# Fitting a nanobody to a Paraburkholderia RNA-binding protein

The surface this nanobody covers, on an RNA-binding protein from Paraburkholderia, consists mostly of beta strands and nearby loops, with hydrophobic side chains set among polar and charged ones.

Target sequence: MMHMLLSNIEPGTTGDEIRDLIVKYGFPEFDEIAFLEGDGSQPAVSLIFNSIDGAALSSLQSRLHHLYWKNRRITAVVGRERFI

Starting nanobody: QVQLVESGGGLVQAGGSLRLSCAASGRTSSVKVMGWFRQAPGKEREIVGAILLAFDIPYYADSVRGRVTISRDYAQNTVYLQMNSLKPEDTAVYYCAAAIRLSEDIWTDPSKYDYWGQGTQVTVSS

Folding the sequences together gives this model.
Amino acid sequence: MMHMLLSNIEPGTTGDEIRDLIVKYGFPEFDEIAFLEGDGSQPAVSLIFNSIDGAALSSLQSRLHHLYWKNRRITAVVGRERFI
Amino acid sequence: QVQLVESGGGLVQAGGSLRLSCAASGRTSSVKVMGWFRQAPGKEREIVGAILLAFDIPYYADSVRGRVTISRDYAQNTVYLQMNSLKPEDTAVYYCAAAIRLSEDIWTDPSKYDYWGQGTQVTVSS
């Protein structure tokens, strides 16, 4: 199970739009999604992929990192699984 | 399989500060989001704030934004809620909650959280 964070996405972007974007760039469909509005200036989305390993996700992540999409340069970061 | 225990509640004067703690035990590696909720008498349980653990990204409800901070102590599996500039309307039972799955509603919908603590009372007097 792998986490990816996409940041600086356009406000109001939907989960379907995120799915279409990542599939276009060769990602599998995400399994879980949460939107992070923060203070509203740089909205982000967190994605979970259950069927891809870290090496594969890191390779795909580079296709999105600094991509210009919906009038913004988005960033993509692969995260640690989690821990309290 | 995750146990949560809140502490740190009590009586405080308006304008004061209080730090709540949520100690987690059990299968804590499965948790993706830790949330703080509160419930005042006669009101629905509402989000105060939460933290996305993989990236240490917090979310805060508008009613408390600027007055609260969520932090973590990885060594003790503990999440904190620091509350400042407390007001009488902050009076409530505060609950810690853990979610093992992300969802679009994770920040506001209590039904998306899988494990809950017993709650700790915060009373803010004028």
């Amino acid at each position: 199970m792998m986490h990816m964070l996409l940041s600086n996405i356009e406000p109001g972007t939907t989960g379907d739009e995120i799915r279409d974007l990542i599939v276009k760039y060769g990602f599998p469909e995400f399994d879980e999604i949460a939107f992070l509005e923060g203070d509203g200036s740089q909205p982000a989305v967190s994605l979970i992929f259950n069927s891809i390993d870290g090496a594969a996700l890191s390779s795909l992540q580079s296709r999105l990192h600094h991509l210009y999409w919906k009038n913004r340069r988005i960033t993509a970061v692969v995260g640690r699984e989690r821990f309290i | 399989q995750v146990q949560l225990v809140e502490s740190g509640g009590g009586l405080v004067q308006a304008g004061g500060s209080l730090r709540l703690s949520c100690a987690a035990s059990g299968r804590t590696s499965s948790v993706k989001v830790m949330g703080w909720f509160r419930q005042a008498p006669g009101k629905e349980r509402e989000i105060v704030g939460a933290i996305l653990l993989a990236f240490d990204i917090p979310y805060y409800a508008d009613s408390v934004r600027g007055r609260v901070t969520i932090s973590r102590d990885y060594a003790q599996n503990t999440v904190y809620l620091q509350m400042n500039s407390l007001k009488p309307e902050d009076t409530a039972v505060y609950y810690c909650a853990a979610a093992i799955r992300l969802s679009e509603d994770i920040w506001t919908d209590p039904s998306k959280y899988d494990y809950w603590g017993q709650g700790t009372q915060v009373t803010v007097s004028s």

All structures and outcomes here come from computer predictions, not measurements. Residues are numbered sequentially along each chain, rather than by an antibody scheme. Mutations are always in the binder, whose binding loops are CDR1, CDR2 and CDR3. Each design builds on the best design so far, initially the starting nanobody, and its mutations are kept only if they improve on it.

## Design 1

Leu52 to Val alters a CDR2 contact with target Leu36. Leu102 to Pro replaces a CDR3 residue that lies against target Ala34, Ser46 and Ile48 and hydrogen-bonds through its backbone to Glu32. The variant is predicted to perform far worse than the starting nanobody.

No reliable binding arrangement emerges. Proline lacks a backbone NH and may break the Glu32 bond, though valine could also contribute.

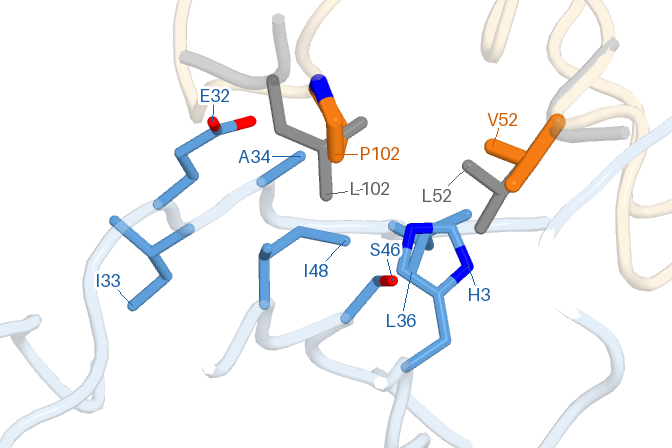
Leu52 to Val and Leu102 to Pro overlaid on the earlier pose, with old side chains gray, new ones orange, and target residues including Glu32, Leu36 and Ile48 blue. Only one of the repeated predictions is pictured each time, with dashes for its possible hydrogen bonds; some don't hold up in repeat predictions, and the text doesn't count them.

## Design 2

Leu52 to Phe and Leu53 to Phe enlarge CDR2 residues touching target Leu36 and Ile84, respectively. Computationally, this binder compares very unfavorably with the best design so far.

Phe52 leaves Leu36 for target His3 and Ser46, while Phe53 stays on Ile84. Two adjacent rings may be too bulky for the loop to sit well.

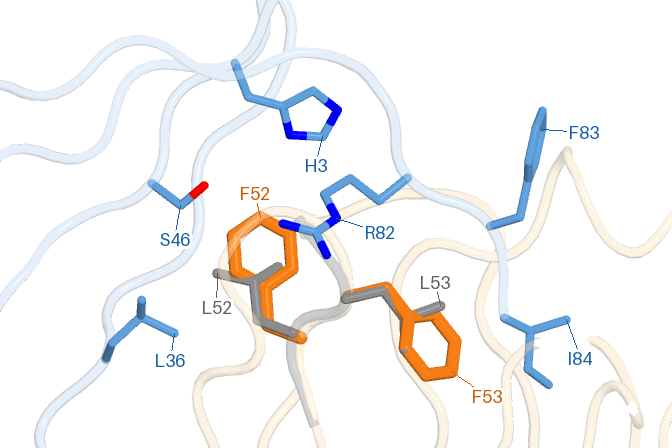
Leu52 to Phe and Leu53 to Phe near target His3, Leu36, Ser46 and Ile84.

## Design 3

Phe55 to Tyr changes a CDR2 ring resting on target His3, Met4, Leu5, Val78 and Gly79. Ile106 to Gln changes a CDR3 residue that grazes target Ala34. The pair sharply weakens predicted affinity.

Tyr55 adds hydrogen bonds to target Ser46 and the Met4 backbone, but Gln106 finds no lasting partner, and binder Leu52 loses target Leu36. The new bonds may not repay the cost of taking a hydroxyl out of water.

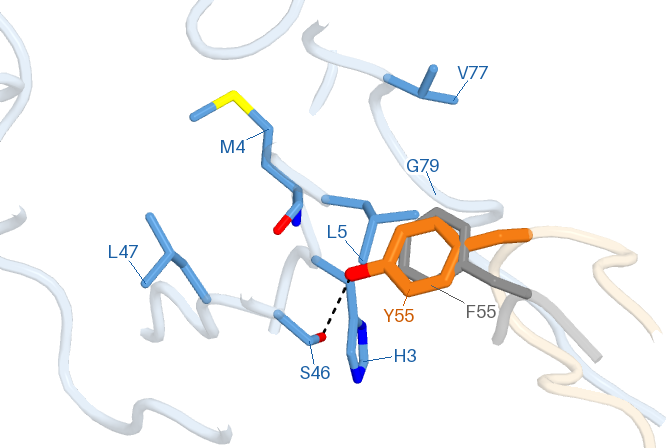
Phe55 to Tyr beside target His3, Met4, Leu5 and Ser46.

## Design 4

Phe55 to Leu removes that same ring, while Ser103 to Val alters a CDR3 residue whose backbone pairs with that of target Ile33. Relative to the best design so far, the mutations seem to strongly disfavor the modelled complex.

The binder's placement becomes uncertain. Leucine may cover the strands less well than a flat ring, or valine may disturb the backbone pairing.

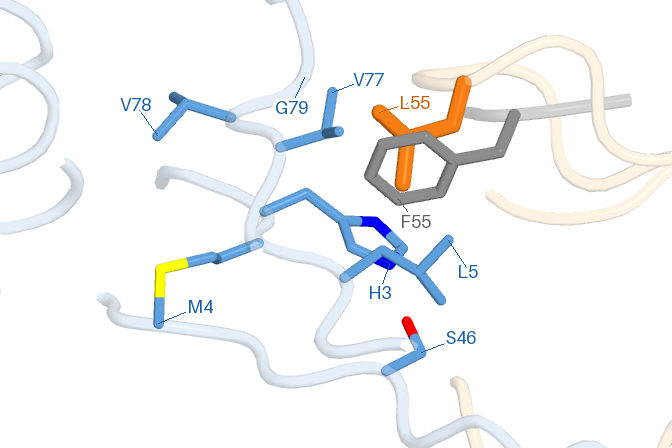
Phe55 to Leu with target His3, Leu5 and Gly79.

## Design 5

Lys32 to Tyr replaces a CDR1 residue that touches target Met1 and Ile48 and forms a salt bridge with target Glu32. Leu53 to Phe alters a contact with target Ile84. The variant is predicted to bind much less strongly than the best design so far.

Tyr32 keeps Met1 and Ile48 without the salt bridge, and Phe53 shifts to target Phe83. Contacts slip in all three binder loops, suggesting that the larger side chains disturb the overall fit.

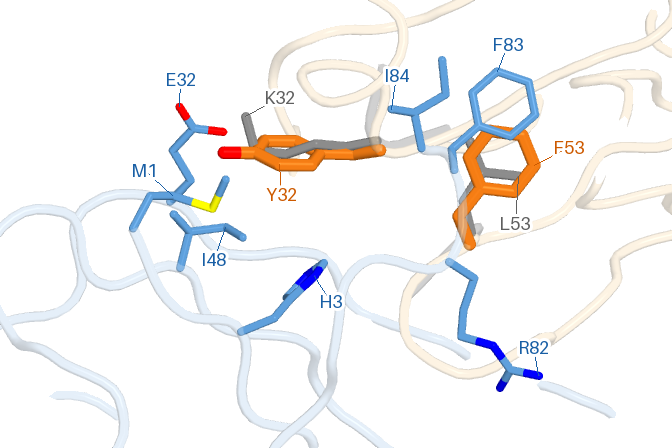
Lys32 to Tyr and Leu53 to Phe among target Met1, Glu32, Phe83 and Ile84.

## Design 6

Lys32 to Asn shortens the partner of target Glu32, and Leu102 to Ile reshapes the side chain over target Ala34, Ser46 and Ile48. Following these mutations, the binder is expected to hold far less tightly.

Asn32 hydrogen-bonds to target His3 and Arg82, while binder Thr28, Val31 and Met34 release target Ile84. Ile102 retains leucine's contacts, so the CDR1 rearrangement is a plausible cause, though isoleucine's branching may matter too.

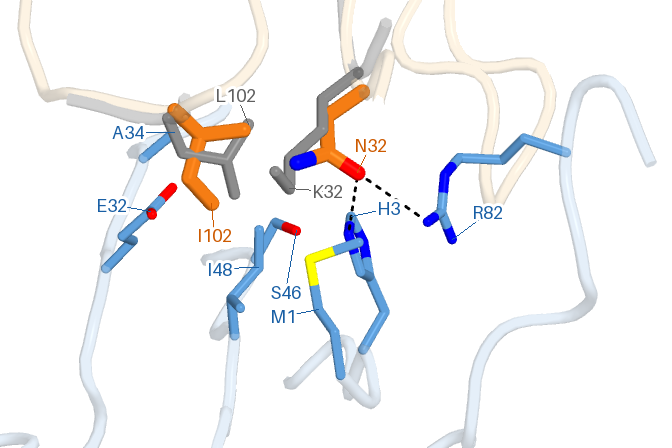
Lys32 to Asn and Leu102 to Ile with target His3, Glu32, Ile48 and Arg82.

## Design 7

Leu52 to Ile and Ser103 to Thr modify the contact with target Leu36 and the backbone pairing with target Ile33. Against the target, predicted performance falls far below the best design so far.

Ile52 still reaches Leu36, but Thr103 loses the pairing and only skims target Ala34. A branch so near the backbone may push CDR3 out of alignment.

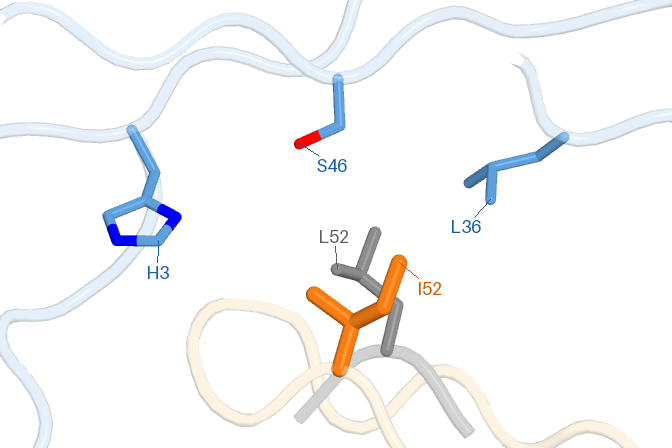
Leu52 to Ile near target His3, Leu36 and Ser46.

## Design 8

Ser30 to Asp changes a CDR1 residue with no stable target contact, and Phe55 to Glu replaces the ring over target His3, Met4 and Leu5. Computed binding compares very unfavorably with the best design so far.

The complex has no dependable geometry. A charge is probably costly in the largely nonpolar spot that phenylalanine fills.

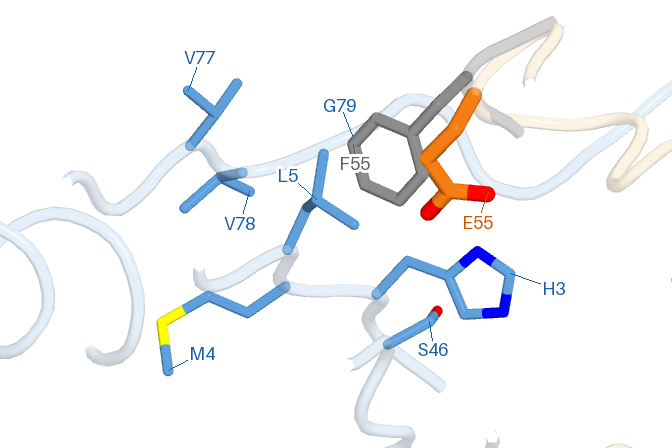
Phe55 to Glu overlaid on the earlier pose, by target His3, Met4 and Leu5.

## Design 9

Lys32 to Leu removes the charge facing target Glu32. Trp107 to Tyr shrinks a CDR3 residue that touches target Phe35 and Leu36 and hydrogen-bonds to the Phe35 backbone. Together they weaken predicted affinity.

Leu32 touches target Met1, Ile48 and Arg82, and Tyr107 keeps only Leu36. Losing tryptophan's hold on Phe35 may matter, as may rearranged CDR1 contacts around target Ile84.

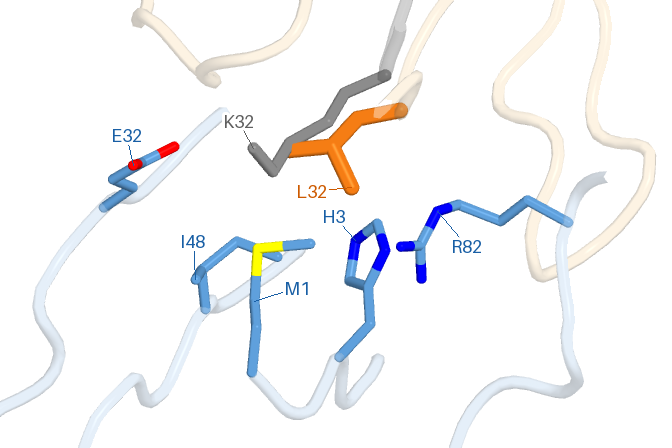
Lys32 to Leu among target Met1, Glu32, Ile48 and Arg82.

## Design 10

Leu52 to Pro changes the contact with target Leu36, and Leu102 to Tyr puts a ring over target Ala34, Ser46 and Ile48. Relative to the best design so far, the pair is predicted to favor complex formation. Both mutations carry forward.

Pro52 keeps Leu36, while Tyr102 hydrogen-bonds to target His3 and Ser46. Binder Ala54 and Asp56 engage target Arg80, and the salt bridge from binder Lys32 disappears, so it seems dispensable. Proline may set a useful CDR2 shape and tyrosine may suit its polar neighbors, but their contributions are not separated.

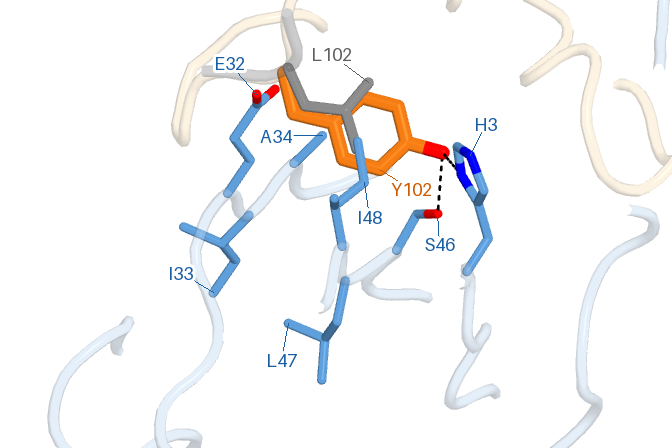
Leu102 to Tyr with target His3, Glu32, Ser46 and Ile48.

## Design 11

Starting from design 10, Leu53 to Trp enlarges a contact with target Ile84. Glu104 to Phe replaces a CDR3 residue that lies along target Ile33 and Phe35, bonding backbone to backbone with both. The modelled variant seems to bind far less strongly.

Its position on the target is unresolved. Either large ring could crowd the interface.

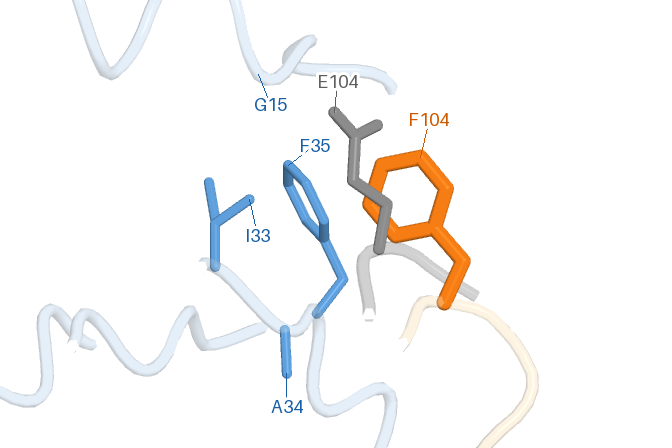
Glu104 to Phe beside target Gly15, Ile33 and Phe35.

## Design 12

Phe55 to Leu and Tyr102 to His change the ring on target Leu5 and the hydrogen-bond partner of target His3 and Ser46. With both, the binder is expected to attach much less tightly than the best design so far.

No convincing complex appears. The smaller side chains may leave neighboring parts of the strand surface underfilled.

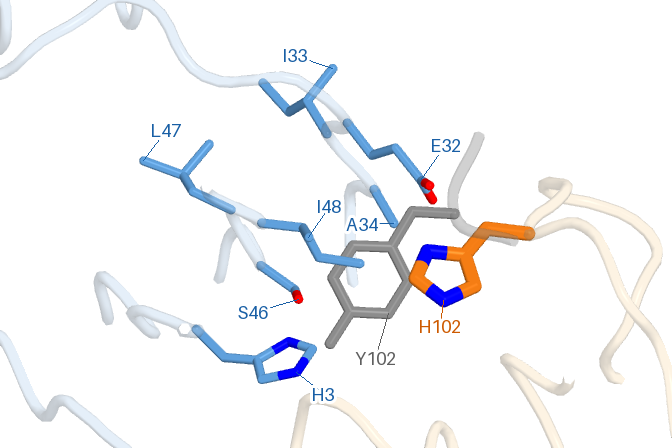
Tyr102 to His near target His3, Ser46 and Ile48.

## Design 13

Tyr102 to Leu removes the hydroxyl facing target His3 and Ser46. Trp107 to Thr trims a residue now spanning target Leu36, Glu37 and Gly38. The variant is predicted to perform worse than the best design so far.

Leu102 preserves tyrosine's packing without its side-chain hydrogen bonds, and Thr107 reaches only Leu36. Binder Tyr60 also loses a backbone bond to target Asp39. Reduced coverage of that target loop may explain the decline.

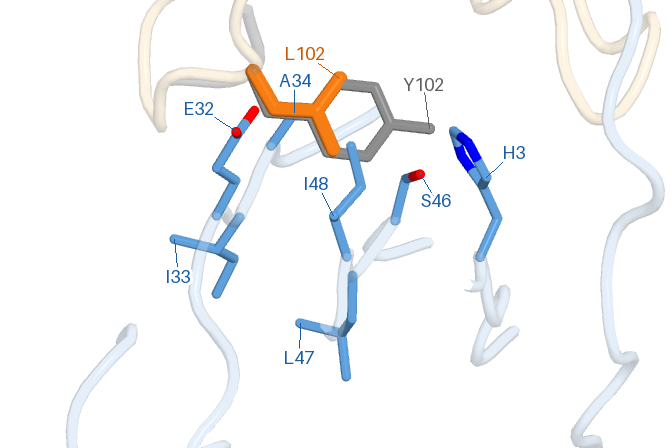
Tyr102 to Leu with target His3, Ala34, Ser46 and Ile48.

## Design 14

Thr28 to Tyr enlarges a CDR1 residue brushing target Ile84, and Glu104 to Leu alters the backbone partner of target Ile33 and Phe35. Computationally, binding is much less favorable than for the best design so far.

The binder cannot be placed with confidence. As in design 11, a hydrophobic replacement for Glu104 may be unsuitable, though neither design tests it alone.

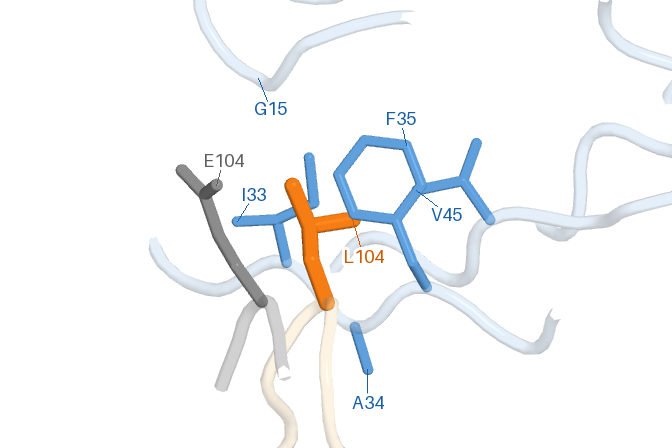
Glu104 to Leu overlaid on the earlier pose, beside target Ile33, Ala34 and Phe35.

## Design 15

Phe55 to Tyr adds a hydroxyl to the ring over target Met4 and Leu5, while Tyr102 to Met removes the one bonding to target His3 and Ser46. The combination greatly weakens predicted affinity.

There are no trustworthy contacts to explain this, although design 3 also hints that tyrosine fits position 55 poorly.

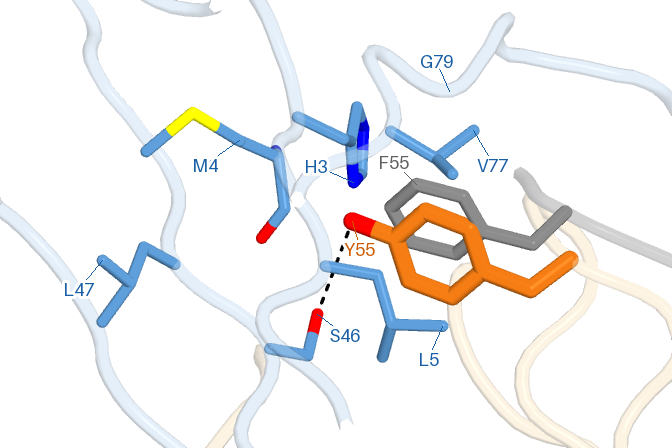
Phe55 to Tyr among target His3, Met4, Leu5 and Ser46.

## Design 16

Ile57 to Glu changes a CDR2 residue in faint contact with target Leu5, and Tyr102 to Leu replaces the partner of target His3 and Ser46. Relative to the best design so far, the pair seems to favor the modelled complex. Both mutations are kept.

Glu57 settles against Leu5, and Leu102 retains the packing and the backbone bond to target Glu32. Binder Ala24 and Ser29 pick up target Ile84 and Phe83, respectively. Glutamate may lay its carbon stem on Leu5 while leaving its charge in water. Leu102 also appears in design 13, so its outcome seems to depend on the accompanying mutation.

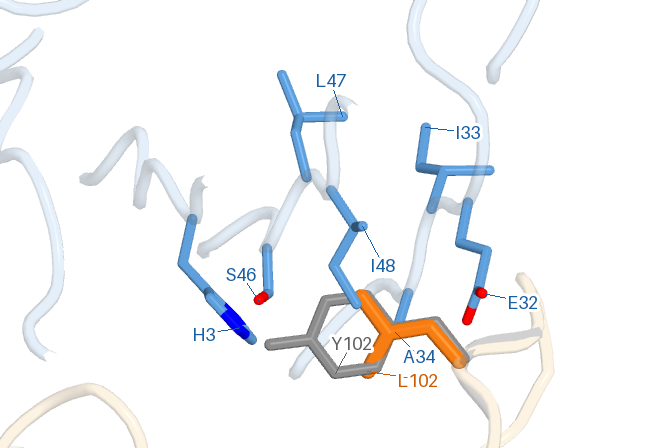
Tyr102 to Leu beside target Glu32, Ala34, Ser46 and Ile48.

## Design 17

Building on design 16, Phe55 to Val shrinks the residue covering target His3, Met4, Leu5, Val77 and Gly79. Tyr59 to Leu replaces a CDR2 ring touching target Leu36 and Ala44. The variant is predicted to bind much less strongly.

No clear binding mode remains, perhaps because removing both rings takes away too much of CDR2's contact surface.

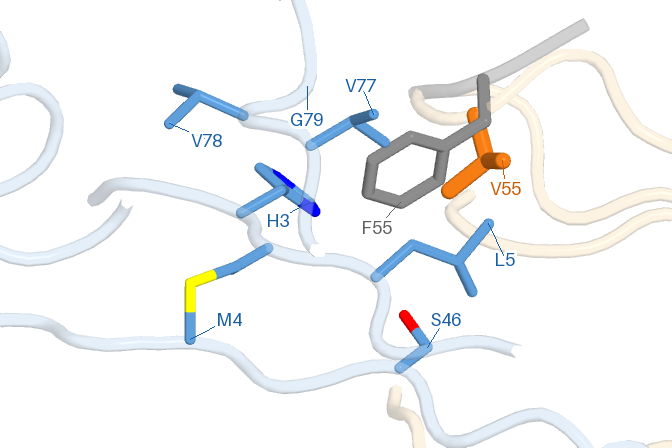
Phe55 to Val overlaid on the earlier pose, near target His3, Leu5 and Val77.

## Design 18

Met34 to Val shortens a CDR1 contact with target Ile84, alongside Tyr59 to Leu at target Leu36 and Ala44. After these mutations, expected binding is far looser than for the best design so far.

The arrangement is again uncertain. Sharing Leu59 with design 17 suggests that the tyrosine matters, but valine could also unsettle CDR1.

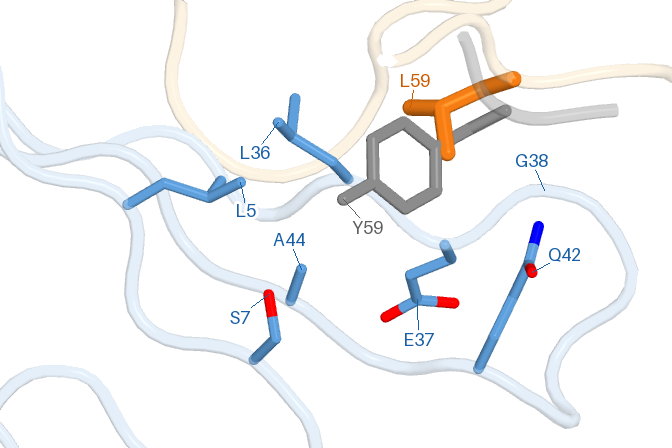
Tyr59 to Leu with target Leu5, Leu36, Gly38 and Ala44.

## Design 19

Ala54 to Ser changes a CDR2 residue that touches target His3 and pairs with the backbone of Arg80. Leu102 to Ile reshapes the side chain between target Ala34 and Ile48. The variant is predicted to perform far worse than the best design so far.

The structure is too uncertain to show why. A new hydroxyl or a shifted branch could disturb these residues' backbone bonds.

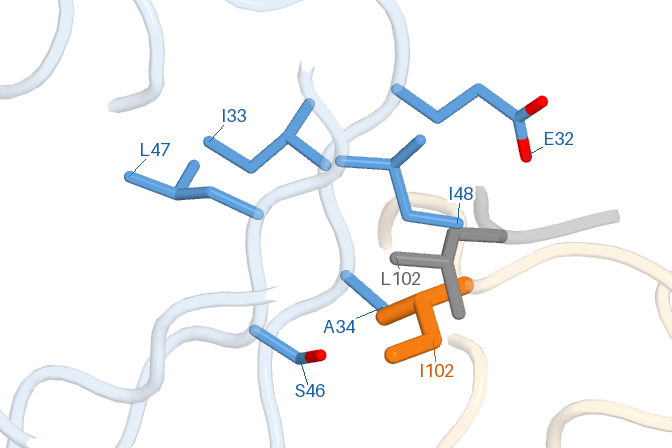
Leu102 to Ile overlaid on the earlier pose, among target Glu32, Ala34 and Ile48.

## What this target wants from a binder

The overall best is design 16, predicted to bind far better than the starting nanobody, with a confidently modelled interface. Because position 102 returns to leucine, its only net mutations are Leu52 to Pro and Ile57 to Glu.

Final sequence: QVQLVESGGGLVQAGGSLRLSCAASGRTSSVKVMGWFRQAPGKEREIVGAIPLAFDEPYYADSVRGRVTISRDYAQNTVYLQMNSLKPEDTAVYYCAAAIRLSEDIWTDPSKYDYWGQGTQVTVSS

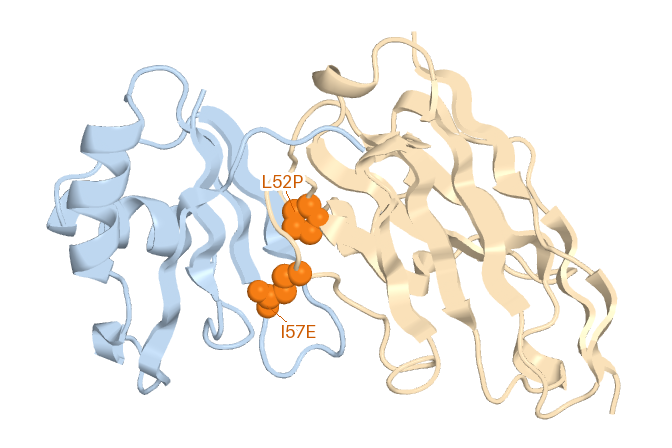
The final complex, with the target pale blue, the binder pale orange, and the side chains from Leu52 to Pro and Ile57 to Glu as orange spheres.

Mutations come in pairs throughout, so individual preferences are inferences. In CDR2, the predictions favor Pro52 and aromatic Tyr59 against target Leu36, small Ala54 beside His3, and Glu57 on Leu5. They consistently favor the plain ring of Phe55 over target His3, Met4 and Leu5: every design replacing it fares far worse.

In CDR3, they favor leucine or tyrosine at 102, Ser103 and Glu104 pairing with the target backbone at Ile33 and Phe35, and a broad Trp107 across target Leu36 to Gly38. Around this core, binder Lys32 reaches target Met1 and Ile48, other CDR1 residues and Leu53 hold target Phe83 and Ile84, and binder Asp56 and Arg65 form salt bridges with target Arg82 and Asp39.

The predictions argue against aromatic bulk at binder positions 52 and 53, branching next to the backbone at 52, 102 and 103, and hydrophobic replacements at 104. They appear to reward close fit and intact backbone pairing more reliably than extra side-chain hydrogen bonds.